# Design review of a minibinder against a DUF4397 domain-containing protein

Target, a DUF4397 domain-containing protein from a Xanthomonadales bacterium: MKIVYRYVLLASLVGLGGCGGKDIQLAIDGQSDAMNAVSAFVVPNSQGGHSIQITNYPVDMGASYDYGKIRPTEPGHYRLDLNVIKAPAAGKVPLSVGEYAPRPGNQSPKDKLVWARLMRFEEGSEQKVVDLSGDAFEGSVSITSADGDAVSGRIDVSDGKSSIRGDFSAKLLN

Starting binder, 70 residues: SLFDLPKIGDPERDRAFRERFREIERAAREKGRDEDEVEQGAQNIKYIYEDAPDAALAAAAAFLAEIRAR

Predicted structure:
Amino acid sequence: MKIVYRYVLLASLVGLGGCGGKDIQLAIDGQSDAMNAVSAFVVPNSQGGHSIQITNYPVDMGASYDYGKIRPTEPGHYRLDLNVIKAPAAGKVPLSVGEYAPRPGNQSPKDKLVWARLMRFEEGSEQKVVDLSGDAFEGSVSITSADGDAVSGRIDVSDGKSSIRGDFSAKLLN
Amino acid sequence: SLFDLPKIGDPERDRAFRERFREIERAAREKGRDEDEVEQGAQNIKYIYEDAPDAALAAAAAFLAEIRAR
């Protein structure tokens, strides 16, 4: 452990270039990495919020979200789990364009980023390698457009050691 | 789980909140629901209880109904 987290991974990105795809930039306890957003879904929950799931592996999700299909299964798989809530509600609500932050001003919970969590498959199982939750981090997740089931957004979150930054396009599920 | 639930100092609401979470845990186990799904819903409800307790109680009831329906 002590060797891996102390090294900058800049050399591991040689030859990849930043010209293609939607890369999400990662820092995991100070180590740089990236994930290409291959699949992305927005899922309404029964608390008036939404889960945003982004993977660097393809997921053939049907019309309904399937928690069994989303899990990483191979080394190199990343799953990003964002949770946003505009206002508490009993049941599902439409997704709202806007900015969600860990401390959304004096009214809580409103426009809240509840967590930003990164999972990585390593050593035969899914590991939570970044856990930005509660009030202990900075930044935001923004929904920049929501047109039918097509969603666009931006991620910019950090706790000083770990960070997640990038853009995404996702499909809104029922 | 039950031992980490937030409180607001209103005995009736705090008790109702605890009872709702017991129901959620039991229903999720009986239905064999995915652990990440249940944890996500439970953590959402916990985060809103202190600032919006009646909304959190209503959301917990809605979540329980969703678990039982699937």

The target's site lay mostly on strands, which carried Asn83, Ile85 and Trp115 alongside basic Arg79, Lys110 and Arg117. Loops supplied Ser46, Gln47, Arg71 and the Pro88–Gly91 stretch, and a helix supplied Tyr67. The starting binder met this surface mainly through helix 2, assisted by the preceding loop and helix 3.

All structures and mutational effects were computed, not measured.

## R22E/A55L

R22E/A55L tightened the binder's predicted hold on the target. In helix 3, Ala55 had only grazed target Pro88, whereas leucine packed against Pro88 and Ala89. A longer aliphatic side chain plausibly suited this nonpolar loop, although the contribution of R22E, off the interface in helix 1, was not separated. Both mutations were carried forward.

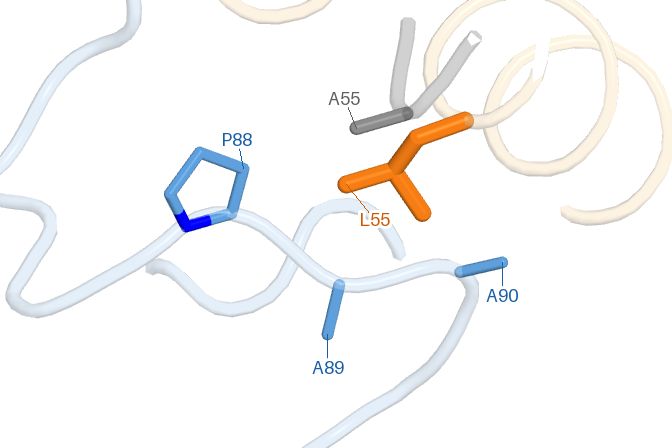
A55L beside target Pro88, Ala89 and Ala90, with the old side chain gray, the new one orange and target residues blue. Here and below, any dashes link polar atoms that lie close in one sampled model; the text follows the consensus of the predictions, so the two can differ.

## R13L/Y49R/A62E

R13L/Y49R/A62E stabilized the modelled complex. Binder positions 13 and 49 made no lasting target contact before or after. Ala62 had skimmed target Ser46 and Ala90, and the longer glutamate packed against Ser46. Elsewhere, binder Asp51 gained a salt bridge to target Lys110, and Ile48 replaced Ile45 against target Gln47. No single mutation could be credited, and all three were kept.

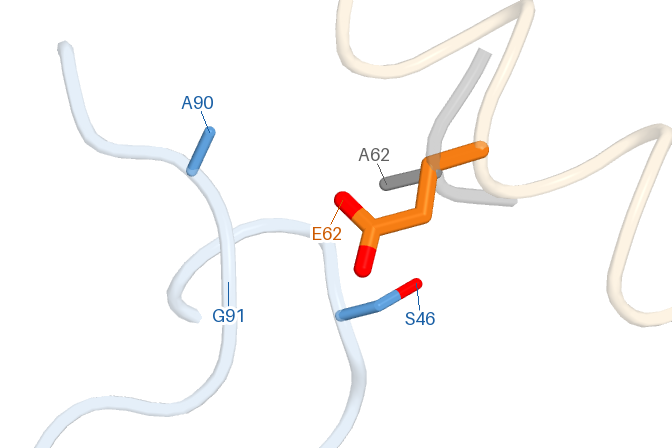
A62E near target Ser46, Ala90 and Gly91.

## E37L/E66Q

Predicted affinity for E37L/E66Q was severely compromised. Binder Glu37 had packed against target Tyr67, and Glu66 had hydrogen-bonded to target Ser46. The variant removed a carboxylate at each end of the interface and could not be reliably placed on the target. It was discarded.

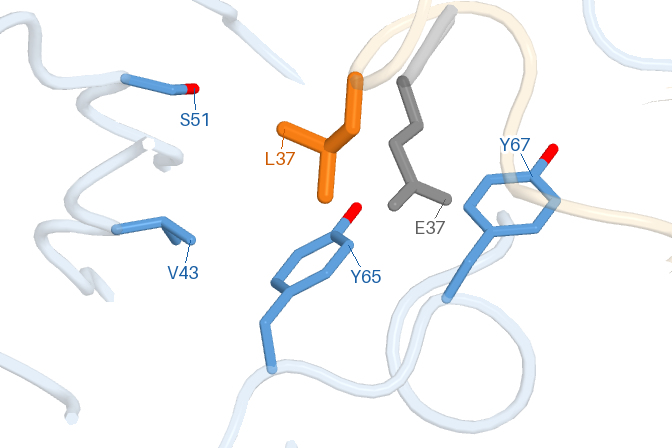
E37L near target Ser51, Tyr65 and Tyr67.

## E37L/E39R/N44T

In the predictions, E37L/E39R/N44T appeared to weaken binding greatly. Beyond the Glu37 contact, it disturbed binder Glu39, which had lain against target Trp115 and paired with Arg117, and binder Asn44, which had hydrogen-bonded to target Gln47 and Asn83. Arginine might repel Arg117 and threonine might fall short, but no dependable pose emerged to check either idea. The running best stood.

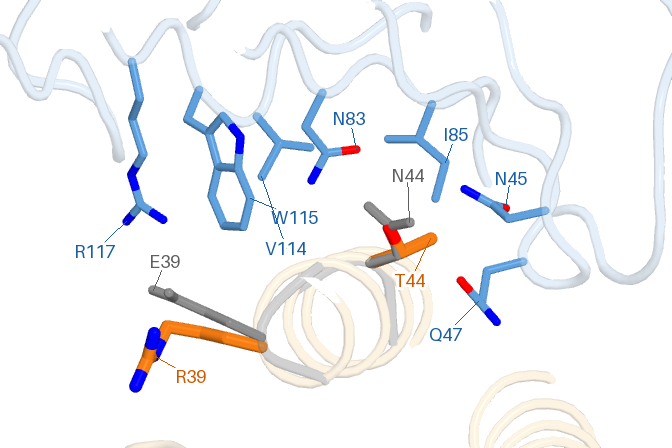
N44T and E39R, laid onto the earlier design's pose, near target Gln47, Asn83, Trp115 and Arg117.

## Q40L/I48V

Applied to the running best, Q40L/I48V strongly disfavored predicted binding. Binder Gln40 had hydrogen-bonded to target Asn83 and rested on Trp115, while Ile48 had packed against target Gln47, Ile85 and Pro88. Leucine has no hydrogen-bonding side chain and valine has less reach, so either could have mattered. The variant had no well-defined pose and was dropped.

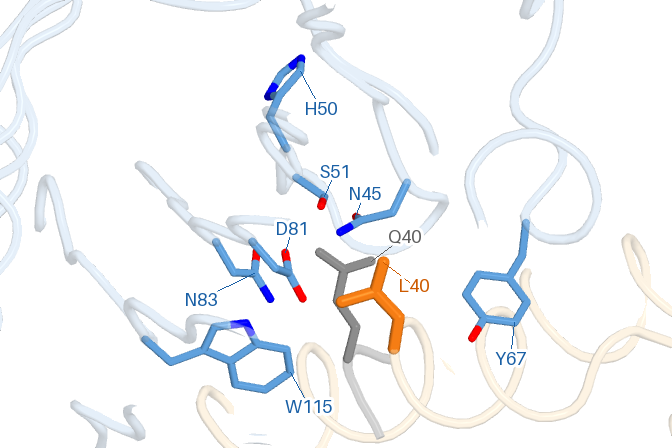
Q40L near target Asn45, Asn83 and Trp115.

## E37L/Y47H

The E37L/Y47H variant was predicted to engage the target less strongly than the running best. The binder shifted, and Leu37 met target Tyr65 instead of Tyr67. Binder Tyr47 had covered target Ile85, Ala87 and Lys112, but the smaller histidine only brushed the Gln107–Pro109 stretch and Lys112. The Asp51 salt bridge to target Lys110 also broke. Neither mutation was kept.

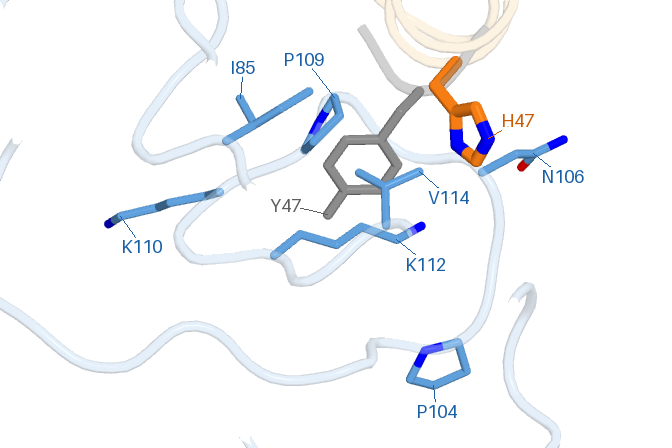
Y47H near target Ile85, Pro109, Lys110 and Lys112.

## E37D/F63L/E66Y

E37D/F63L/E66Y left the predicted hold much looser. Leu63 packed against target Gln47, which Phe63 had scarcely reached, but the shorter Asp37 lost target Tyr67 and Tyr66 lost target Ser46. Binder Gln40 traded its hydrogen bond to target Asn83 for one to Asn45, and Asn44 let go of target Gln47. Preserving the charge at position 37 did not preserve its contact. The variant was set aside.

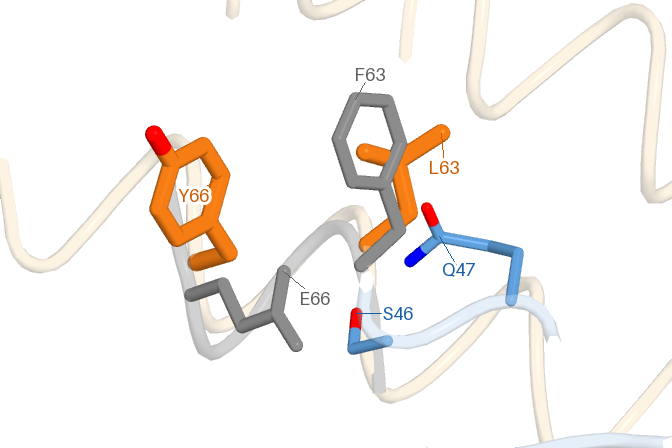
F63L and E66Y near target Ser46 and Gln47.

## F21M

F21M stabilized the computed complex. Neither phenylalanine nor methionine at this helix 1 position made sustained target contact, yet binder Asp36 gained a salt bridge to target Arg71. The flexible methionine may have let the helices settle differently, though the contacts did not establish a mechanism. This variant became the running best.

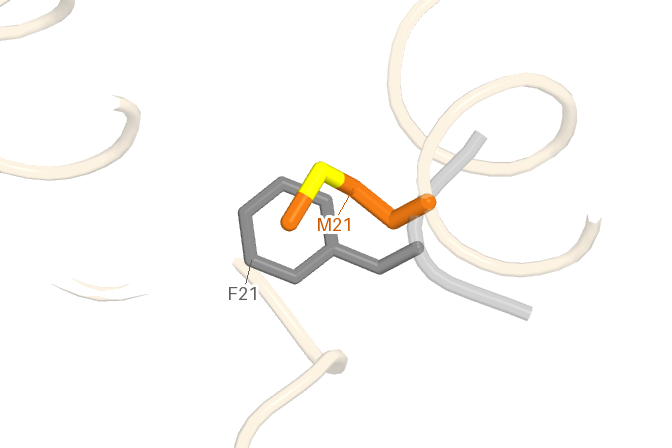
F21M, with no target residue close enough to be drawn.

## I48S/A59M

Predicted affinity fell with I48S/A59M. The small, polar Ser48 retained target Pro88 but gave up Gln47 and Ile85. Met59 reached target Ala89, where alanine had only skirted the neighboring loop residues. Binder Gln43 also left target Trp115 for Val114, and Asn44 lost its hydrogen bond to target Asn83. Added helix 3 packing seemingly did not offset the losses along helix 2, and neither mutation was retained.

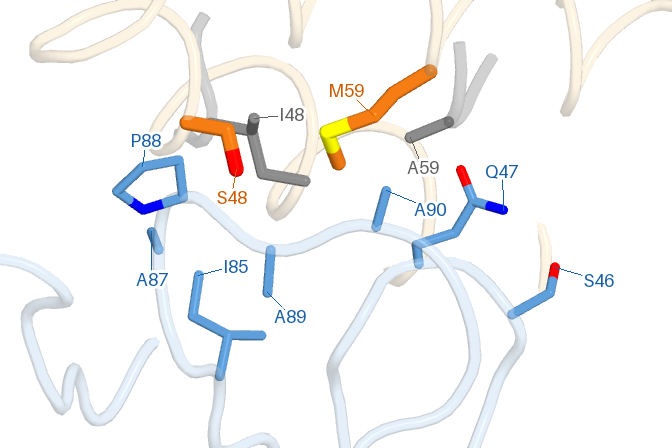
I48S and A59M near target Gln47, Ile85, Pro88 and Ala89.

## N44L/I45L/E62T

N44L/I45L/E62T appeared to compromise modelled binding severely. Leu44 packed against target Gln47, Val114 and Trp115 but could not reproduce asparagine's hydrogen bonds. Leu45 and Thr62 firmed up marginal contacts, with target Gln47 and Ser46 respectively, while binder Glu39 lost target Trp115 and Arg117. Extra packing looked like a poor exchange for these polar interactions. The running best was unchanged.

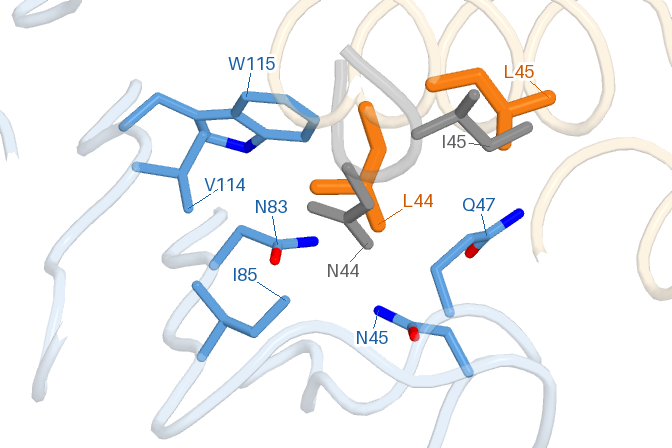
N44L and I45L near target Gln47, Asn83, Val114 and Trp115.

## E39D/N44Q

E39D/N44Q heavily disfavored binding in the predictions. Each mutation kept its functional group and changed the length by one methylene, yet no trustworthy pose resulted. Binder Glu39 may have needed its exact reach to target Arg117, or Asn44 its fit between target Gln47 and Asn83. The pair was not adopted.

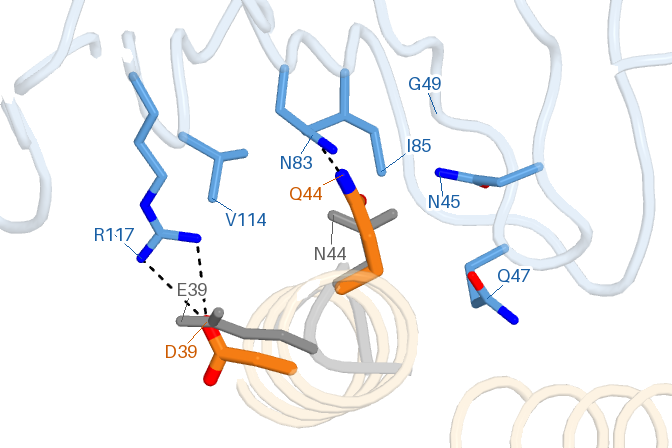
N44Q and E39D near target Gln47, Asn83 and Arg117.

## K31H/A69S

The K31H/A69S variant was predicted to engage the target more strongly than the running best. Binder positions 31, in helix 1, and 69, in helix 3, stayed off the target before and after, so the contacts did not explain the gain. Both mutations were carried forward.

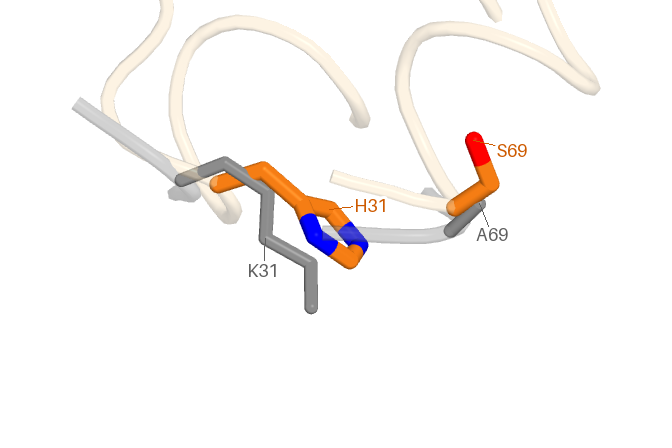
K31H and A69S, with no target residue close enough to be drawn.

## E39Y/I45H

E39Y/I45H greatly loosened the predicted hold. Tyrosine removed the charge that had paired binder Glu39 with target Arg117, and histidine put a polar ring where Ile45 had grazed target Gln47. As with the other Glu39 replacements, the binder's placement was uncertain, and a companion mutation obscured the cause. The variant was dropped.

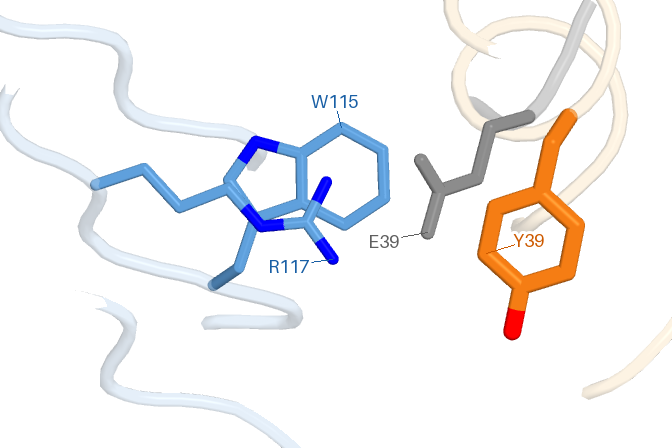
E39Y, laid onto the earlier design's pose, beside target Trp115 and Arg117.

## E37K

E37K sharply destabilized the modelled complex. Lysine lost glutamate's packing against target Tyr67, and neighboring binder residues Asp34 and Asp36 lost their salt bridges to target Arg71. Made alone, this mutation showed that position 37 mattered. With leucine and aspartate also having lost Tyr67, glutamate's combination of length and negative charge seemed the likely requirement. Glu37 stayed.

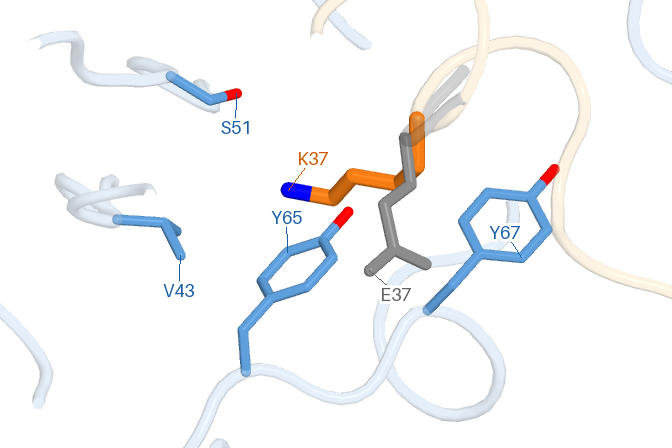
E37K near target Ser51, Tyr65 and Tyr67.

## D34L/I48A

Predicted affinity for D34L/I48A dropped steeply. In the binder's loop, Leu34 still lay against target Tyr67 and Arg71 but could not form aspartate's salt bridge. Ala48 touched target Pro88 in place of Gln47 and Ile85. Like the valine and serine variants, this suggested a need for bulk at position 48, though none isolated it. Neither mutation was kept.

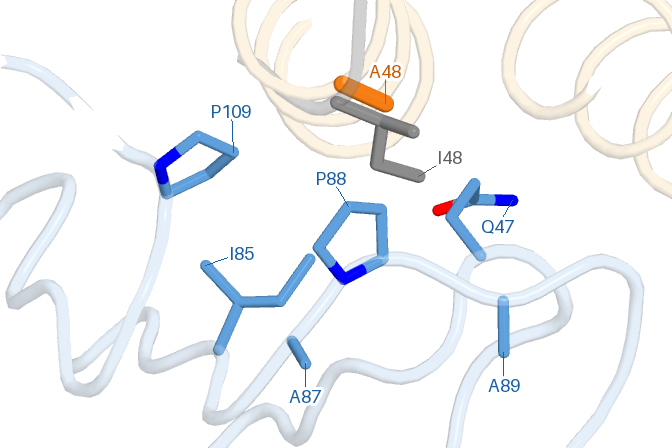
I48A near target Gln47, Ile85 and Pro88.

## D51T/E62D/F63W

By prediction, D51T/E62D/F63W appeared to weaken binding. Neutral Thr51 forfeited the salt bridge to target Lys110, and Asp62 remained as peripheral as glutamate had become. Trp63 packed against target Ser46 and Gln47, which phenylalanine had only brushed. However, binder Leu55 lost target Ala89 and Ala90, and Glu66 lost its hydrogen bond to target Ser46, possibly because the larger ring displaced helix 3. The variant was set aside.

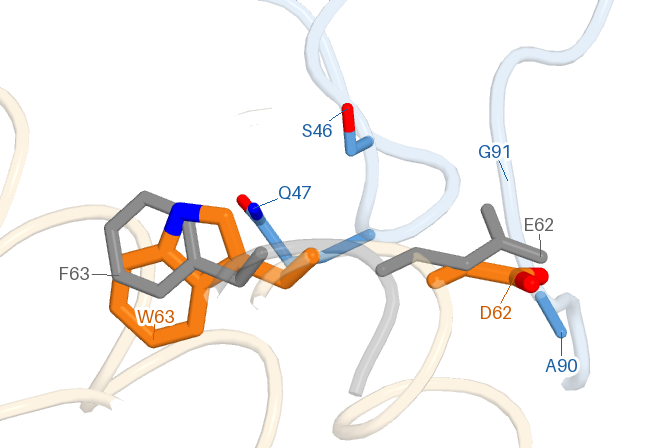
E62D and F63W near target Ser46, Gln47, Ala90 and Gly91.

## The final design and what the target wants

The best design carried R13L/F21M/R22E/K31H/Y49R/A55L/A62E/A69S. It had a confidently modelled interface and was predicted to bind far better than the start.

Final binder: SLFDLPKIGDPELDRAFRERMEEIERAAREHGRDEDEVEQGAQNIKYIREDAPDLALAAAAEFLAEIRSR

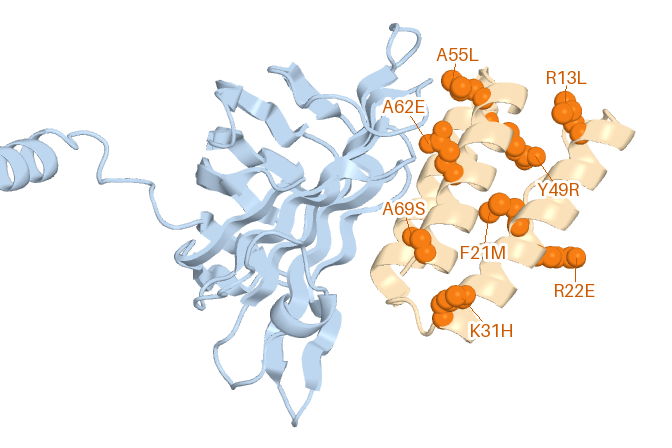
The whole final complex, with the target pale blue, the binder pale orange and side chains that differ from the start as orange spheres.

The predictions favored an interface carried by helix 2, with acidic side chains facing the target's basic ones: Asp34 and Asp36 toward Arg71, Asp36 also toward Arg79, Glu39 toward Arg117, and Glu50 and Asp51 toward Lys110. Glu37 against target Tyr67 had the most direct support; most other preferences were inferred from combined mutations.

At the center, they favored amides at binder Gln40 and Asn44 to hydrogen-bond with target Asn83, with Asn44 also reaching Gln47 and Gln43 resting on Trp115. Bulky binder Tyr47 and Ile48 covered target Ile85. On helix 3, aliphatic Leu55 suited the target's Pro88–Ala90 loop, and Glu66 supplied a hydrogen bond to target Ser46.

The predictions argued against neutralizing or reversing the interface acids, resizing Glu37, Glu39 or Asn44, replacing the central amides with leucine, and shrinking Tyr47 or Ile48. They favored preserving that face of the binder and varying positions at its edge or away from the target.